Biochemist: The target is Peptidase M15A C-terminal domain-containing protein: MAMLTKHFNRSEFACKCGCGFDTVDYLLLLVLEDLRDVFGAIIINSGYRCKLYNRAIGGGMFSQHKKGRAADVVVNVTPAQAIQDYLKEKYPDRFGIGCYDGFTHIDVRNRKARW

The starting binder is this nanobody: QVQLVETGGGLVQPGGSLRLSCTASGFTFEDSRMNWVRQAPGKGLEWLSGISKKLNYAYYADSVKGRFTISRDNAKNTLYLQMNSLQPDDTAVYFCAKPDDDDKTRDDVVEGFAYWGQGTQVTVSS

Folding the sequences together gives this model.
């Protein structure tokens, strides 16, 4: 029973390595709740990543996942590009928003980034 | 009981246009993502387009982007697909479909939609 917001609990953001750390930024949660209201259930493929896990999967040294400020998200039967396009339209001058094969990355960094 | 009923299919010449309708009942229509899927003869299911719960945010498969337009009228519980520049390979049975919006466990077209209409035939031929 660790619901952080209406639709997200802390365990969804836990590092996949099993270390037990699950840091998540509240602004990220607000962004995800907006996305949830528009598209329905959000699958968190990756939230917080500890230093060791981030390195093990090839994550960048400065990854926002290491700060609990990023999530890799999937919406069932929805292209990752559609999710990125929505987020770019909603937040045209803010945040890191990336499109990958099979998921969309969103982070709440202090400056605009797109990929 | 969730019911989805497609209408508006038929025979059309190449380059022609058709508008499909899907009338929904048995659920709160405006709270559900809605989608169009088709199945060409002898082929698998192909997802075409979806439209969000709120804001009517529309998104499309590359194969139909620019030619098809999804829309919804929440007051009439009706989903639409406007199809332009139709070609013979658009010949298919067209279905409206909806996911279970709370289900986080599915990620493919067959498993991702909980409710389907019976479909309407679209035939594009000279």
């Amino acid at each position: 029973m660790a619901m952080l917001t209406k639709h997200f609990n802390r365990s969804e953001f836990a590092c996949k390595c099993g270390c037990g750390f699950d840091t998540v930024d509240y602004l990220l949660l607000l962004v995800l709740e907006d996305l949830r209201d528009v598209f329905g259930a959000i699958i968190i493929n990756s939230g917080y990543r500890c230093k060791l896990y981030n390195r093990a999967i090839g994550g960048g040294m400065f990854s926002q996942h290491k700060k609990g400020r990023a999530a890799d998200v999937v919406v069932n039967v929805t292209p990752a590009q559609a999710i990125q396009d929505y987020l770019k339209e909603k937040y045209p001058d803010r945040f890191g928003i990336g499109c990958y094969d099979g998921f969309t990355h969103i982070d709440v960094r202090n400056r605009k980034a797109r990929w | 009981q969730v019911q989805l009923v497609e209408t508006g299919g038929g025979l059309v010449q190449p380059g022609g246009s058709l508008r499909l309708s899907c009338t929904a009942s048995g659920f709160t229509f405006e709270d559900s993502r809605m989608n169009w899927v088709r199945q060409a003869p002898g082929k698998g299911l192909e997802w075409l387009s979806g439209i969000s719960k709120k804001l009517n945010y529309a998104y499309y498969a590359d194969s139909v982007k620019g030619r098809f337009t999804i829309s919804r009228d929440n007051a009439k519980n009706t989903l639409y697909l406007q199809m332009n520049s139709l070609q013979p390979d658009d010949t298919a049975v067209y279905f409206c479909a909806k996911p279970d919006d709370d289900d986080k466990t599915r990620d493919d077209v067959v498993e991702g939609f909980a409710y389907w209409g019976q479909g309407t035939q679209v035939t594009v031929s000279s």

Structural biologist: Every structure and outcome here is a computed prediction, not a laboratory measurement.

Biochemist: Numbering each chain sequentially, what comes of mutating the binder from Y to F at position 57, T to V at 105 and D to S at 107?

Structural biologist: Predicted affinity increases, making this the baseline. Without its hydroxyl, residue 57 loses a hydrogen bond to target Y86 but rests against Y86 and D85. Binder V105 gains a backbone hydrogen bond to target N76, and S107 keeps one. No single mutation can take the credit.

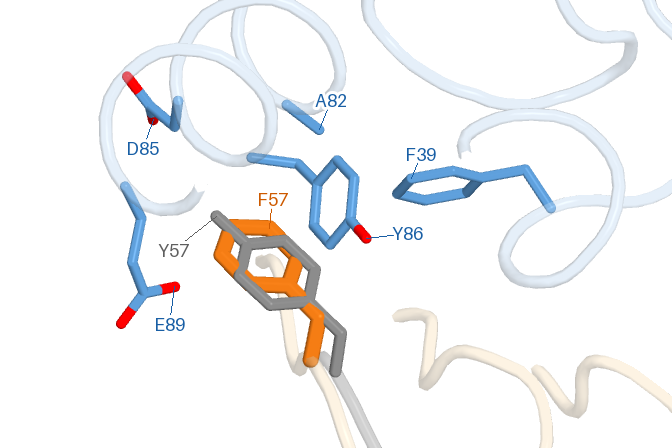
Y (gray) to F (orange) at position 57, with target F39, D85 and Y86 in blue. In every panel, a dashed line is a polar contact in that particular model; the discussion ignores those that don't recur across predictions.

Biochemist: What about D to T at position 101, K to M at 104, R to T at 106 and F to V at 113?

Structural biologist: That candidate ranks far worse and cannot be placed reliably on the target. In the baseline, binder K104 forms a salt bridge with target E12, while R106 and F113 contact target N45 and V77, respectively. Losing both charges and a ring may remove too much support.

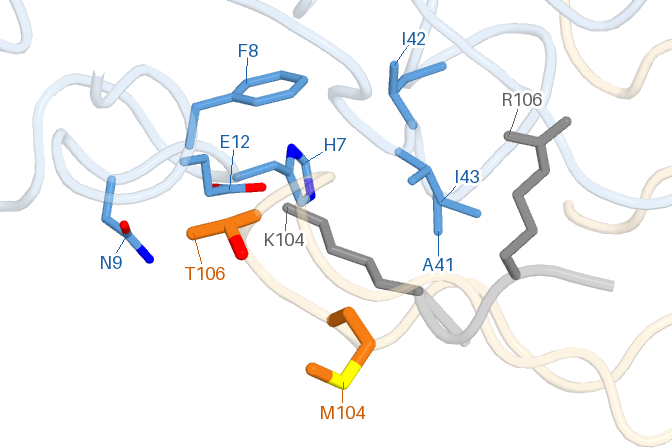
R to T at position 106 and K to M at 104, overlaid on the earlier pose near target H7, E12 and I43.

Biochemist: And K to R at position 53?

Structural biologist: It is predicted to bind more tightly and is carried forward. Arginine keeps the backbone hydrogen bond with target V38 and still lies near the target's positive R36. It stops leaning on target D37, which gains a salt bridge with binder K54, so the benefit may be indirect.

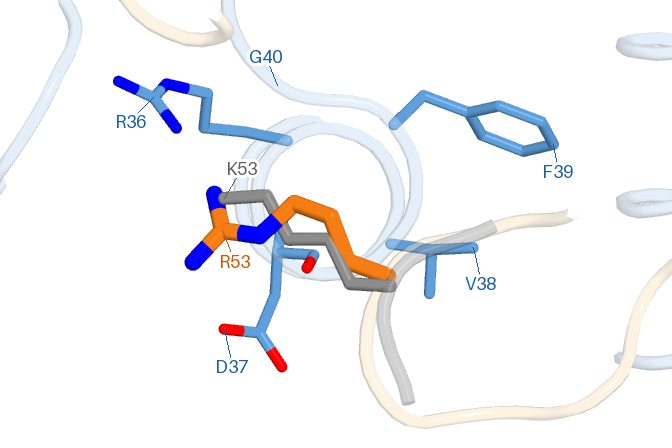
K to R at position 53, beside target R36, D37 and V38.

Biochemist: How about S to T at position 52, F to Y at 57, K to R at 104 and V to E at 109?

Structural biologist: It scores below the baseline. Binder T52 adds contact with target F39, Y57 hydrogen-bonds to target Y86 and E89, and R104 keeps the bridge to target E12. However, binder R53 loses its hold on target V38, and E109 finds no stable partner. Those losses may outweigh the gains.

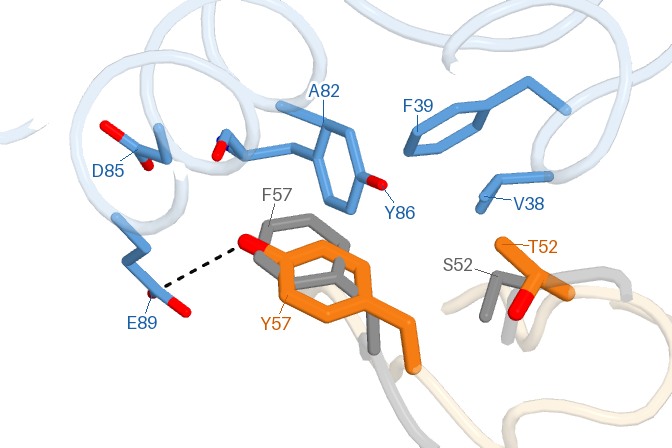
F to Y at position 57 and S to T at 52, with target V38, F39, Y86 and E89.

Biochemist: What does D to F at position 101 do?

Structural biologist: It is predicted to weaken binding. The ring lies against target R36 and G40, but the backbone hydrogen bond with target A41 disappears. Binder K54 also loses its bridge to target D37, and V105 and S107 their bonds to target N76. In this background, fitting the ring seems to disturb the loops.

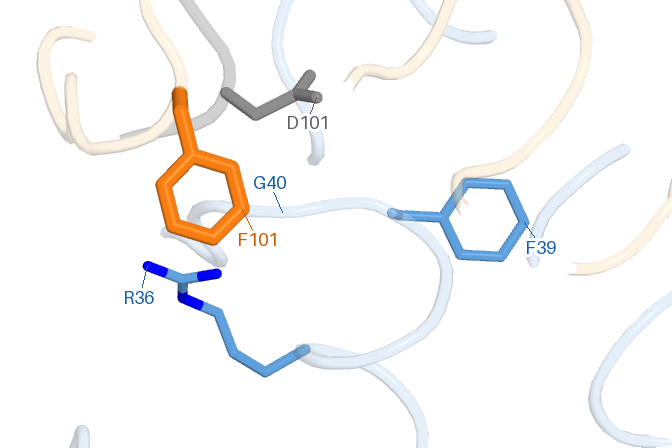
D to F at position 101, near target R36, F39 and G40.

Biochemist: And R to N at position 53, G to F at 112 and F to A at 113?

Structural biologist: Predicted affinity decreases sharply, with no dependable arrangement of the complex. Baseline R53 sits against target V38, and F113 against target V77, which binder G112 only grazes. Moving the bulk from 113 to 112 could spoil that hydrophobic fit, though the mutation at 53 may matter too.

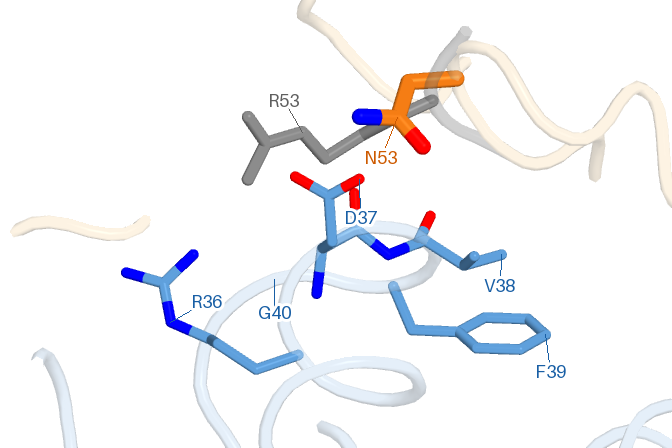
R to N at position 53, overlaid on the earlier pose beside target R36, D37 and V38.

Biochemist: What happens with R to W at position 33, F to L at 57, Y to I at 59 and K to V at 104?

Structural biologist: The candidate scores far below the baseline, and its placement is uncertain. It gives up the arginine that hydrogen-bonds to target F39, N76 and T78, two rings around target F39, and the charge facing target E12. Any of these could contribute.

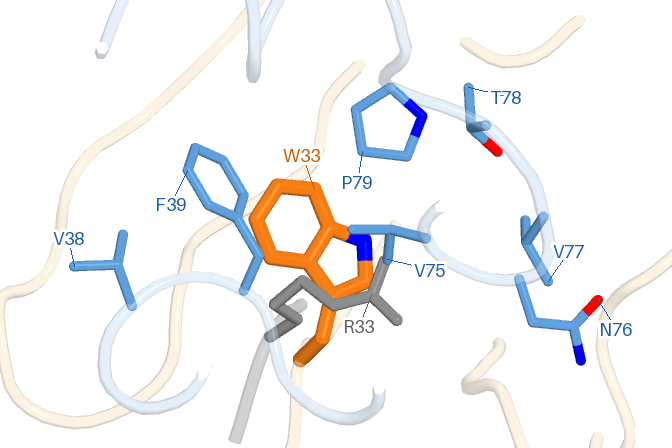
R to W at position 33, with target F39, N76 and T78.

Biochemist: How about L to F at position 55, D to Y at 101, D to W at 102 and D to Q at 103?

Structural biologist: It is predicted to bind more weakly. Binder F55 meets target V38, Y101 hydrogen-bonds to target R36, and Q103 makes little contact. Residue 102 trades its salt bridge with target R36 for contact with target H7. The added rings may not repay the lost charge pairing.

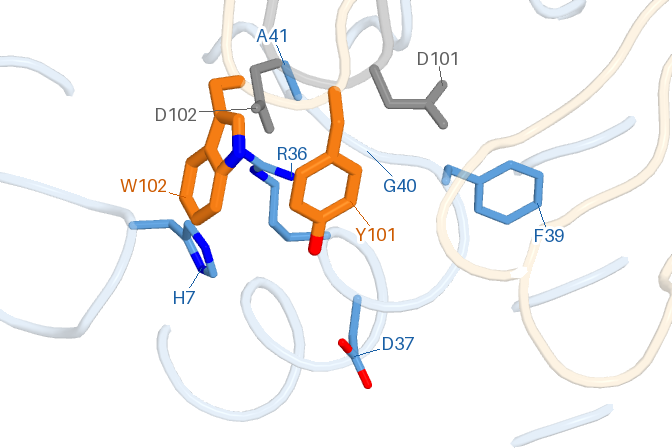
D to Y at position 101 and D to W at 102, near target H7, R36 and G40.

Biochemist: And D to M at position 102 alone?

Structural biologist: It ranks worse. Neutral methionine only brushes target R36, where aspartate forms a salt bridge, and other binder contacts with target D37, I43 and N76 drop away. That suggests the charge pair helps seat the binder.

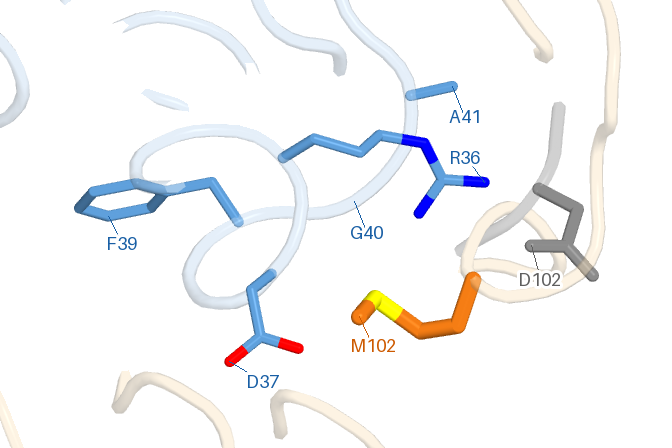
D to M at position 102, beside target R36, G40 and A41.

Biochemist: What about R to N at position 33, S to T at 52, D to F at 101 and D to K at 103?

Structural biologist: The combination is predicted to strengthen binding and becomes the baseline. Binder N33 hydrogen-bonds to the backbone of target V38 and F39, giving up arginine's reach to N76 and T78. Binder T52 and F101 both nestle against target V38 and F39, with F101 keeping the backbone bond to target A41. Binder K103 adds a backbone bond to target N76, and R53 a salt bridge to target D37. Since F101 alone ranks worse, context matters: perhaps the shorter residue 33 makes room for the ring.

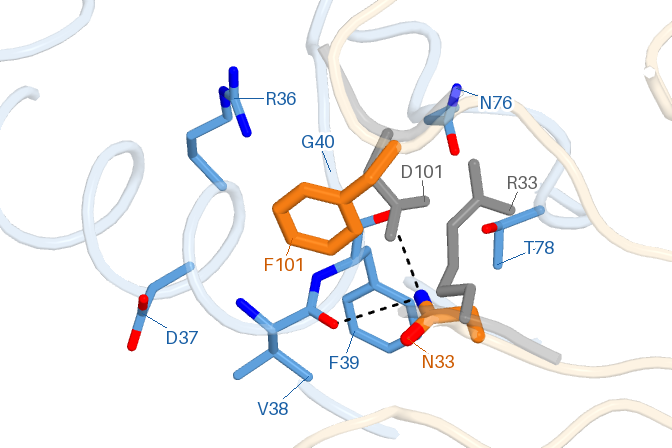
D to F at position 101 and R to N at 33, with target V38, F39 and G40.

Biochemist: And T to P at position 52, F to L at 101 and F to Y at 113?

Structural biologist: That ranks far worse. Binder Y113 still touches target V77, but P52 and L101 both lose target F39, as does N33's hydrogen bond. A looser fit around that target residue is a plausible cause.

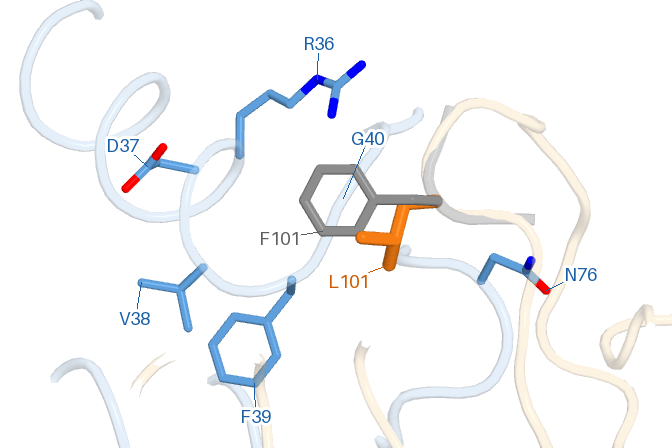
F to L at position 101, near target V38, F39 and G40.

Biochemist: What does R to K at position 106 do?

Structural biologist: Predicted affinity is about the same, so the baseline keeps arginine. Lysine preserves the contact with target I43 but not the hydrogen bond to target N45, suggesting that bond adds little.

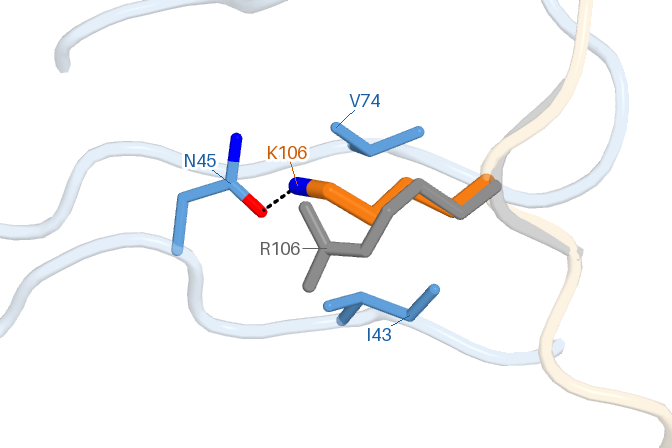
R to K at position 106, with target I43, N45 and V74.

Biochemist: How about N to D at position 33, K to N at 54, D to A at 102 and F to D at 113?

Structural biologist: It is predicted to bind far more weakly, and no trustworthy complex emerges. The charges that pair with target D37 and R36 are gone. Carboxylates also replace an amide bonded to the target's backbone and a ring against target V77, probably poor settings for negative charge.

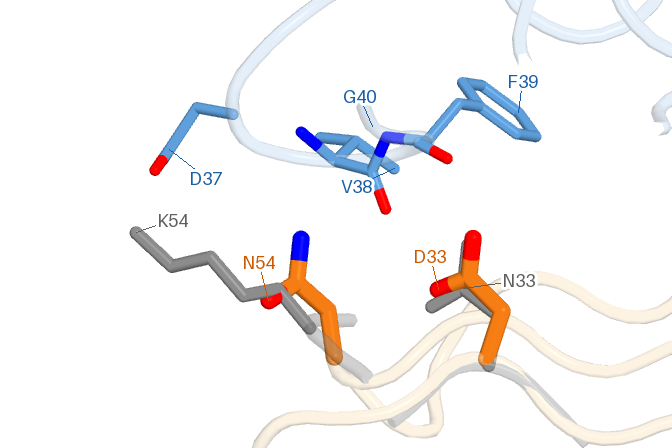
N to D at position 33 and K to N at 54, overlaid on the earlier pose near target D37, V38 and F39.

Biochemist: And F to W at position 101?

Structural biologist: Predicted affinity decreases. Tryptophan keeps the backbone bond with target A41 but touches target D37 instead of V38. Binder N33 and D100 lose hydrogen bonds to target F39 and N76, respectively, so the larger ring may crowd its neighbours.

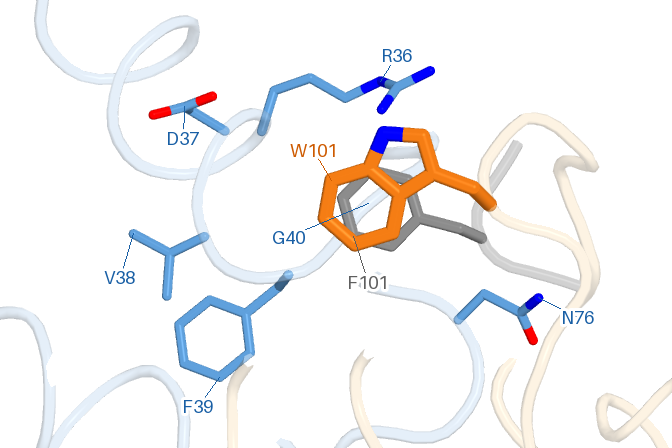
F to W at position 101, beside target D37, V38 and F39.

Biochemist: What comes of N to E at position 33, T to S at 52, K to S at 103 and V to G at 109?

Structural biologist: It scores far below the baseline. Binder E33 bonds to target T78 instead of V38 and F39, and binder F101 loses those same two residues, although S52 retains them. Binder S103 lacks the bond to target N76, and G109 has no side chain to cover target V77 and P79. Both hydrophobic patches appear to suffer.

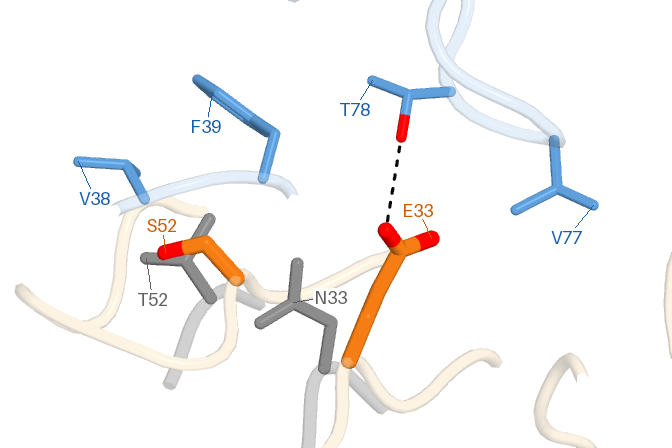
N to E at position 33 and T to S at 52, with target V38, F39 and T78.

Biochemist: Which candidate is best overall?

Structural biologist: The one carrying N33, T52, R53, F57, F101, K103, V105 and S107, which ranks far better than the start: QVQLVETGGGLVQPGGSLRLSCTASGFTFEDSNMNWVRQAPGKGLEWLSGITRKLNFAYYADSVKGRFTISRDNAKNTLYLQMNSLQPDDTAVYFCAKPDFDKKVRSDVVEGFAYWGQGTQVTVSS

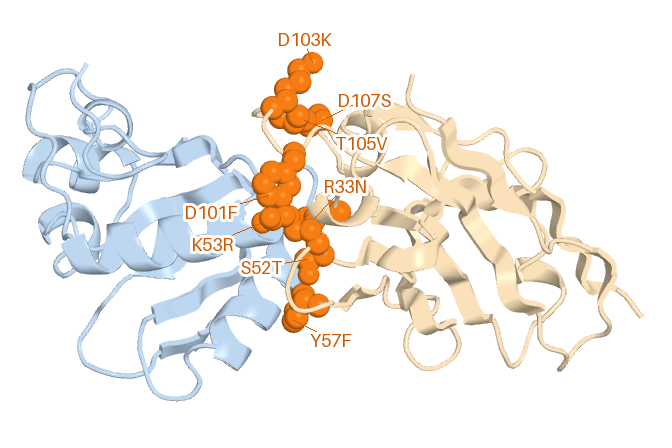
The final complex, with the target pale blue, the binder pale orange and side chains that differ from the start as orange spheres.

Biochemist: So what does this target want from a binder?

Structural biologist: The predictions favor a close fit around target V38 and F39, supplied jointly by an amide at binder position 33, threonine at 52 and phenylalanine at 101. They also favor complementary charges: an acid at 102 for target R36, and basic side chains at 53 and 54 for target D37 and at 104 for target E12.

Around these, the favored design sets rings at 57 and 59 against target Y86 and P79, and hydrophobic side chains at 105, 109 and 113 against target V77, while its CDR3 backbone bonds to target A41 and N76. Those preferences, like the charges at 54 and 104, are less certain because they rest on combined mutations. Binder position 106 accepts arginine or lysine.

The predictions argue against removing the acid at 102, enlarging 101 to tryptophan, or introducing F101 without its accompanying mutations. More tentatively, they disfavor acids at 33 or 109, proline at 52 and replacing the phenylalanine at 113.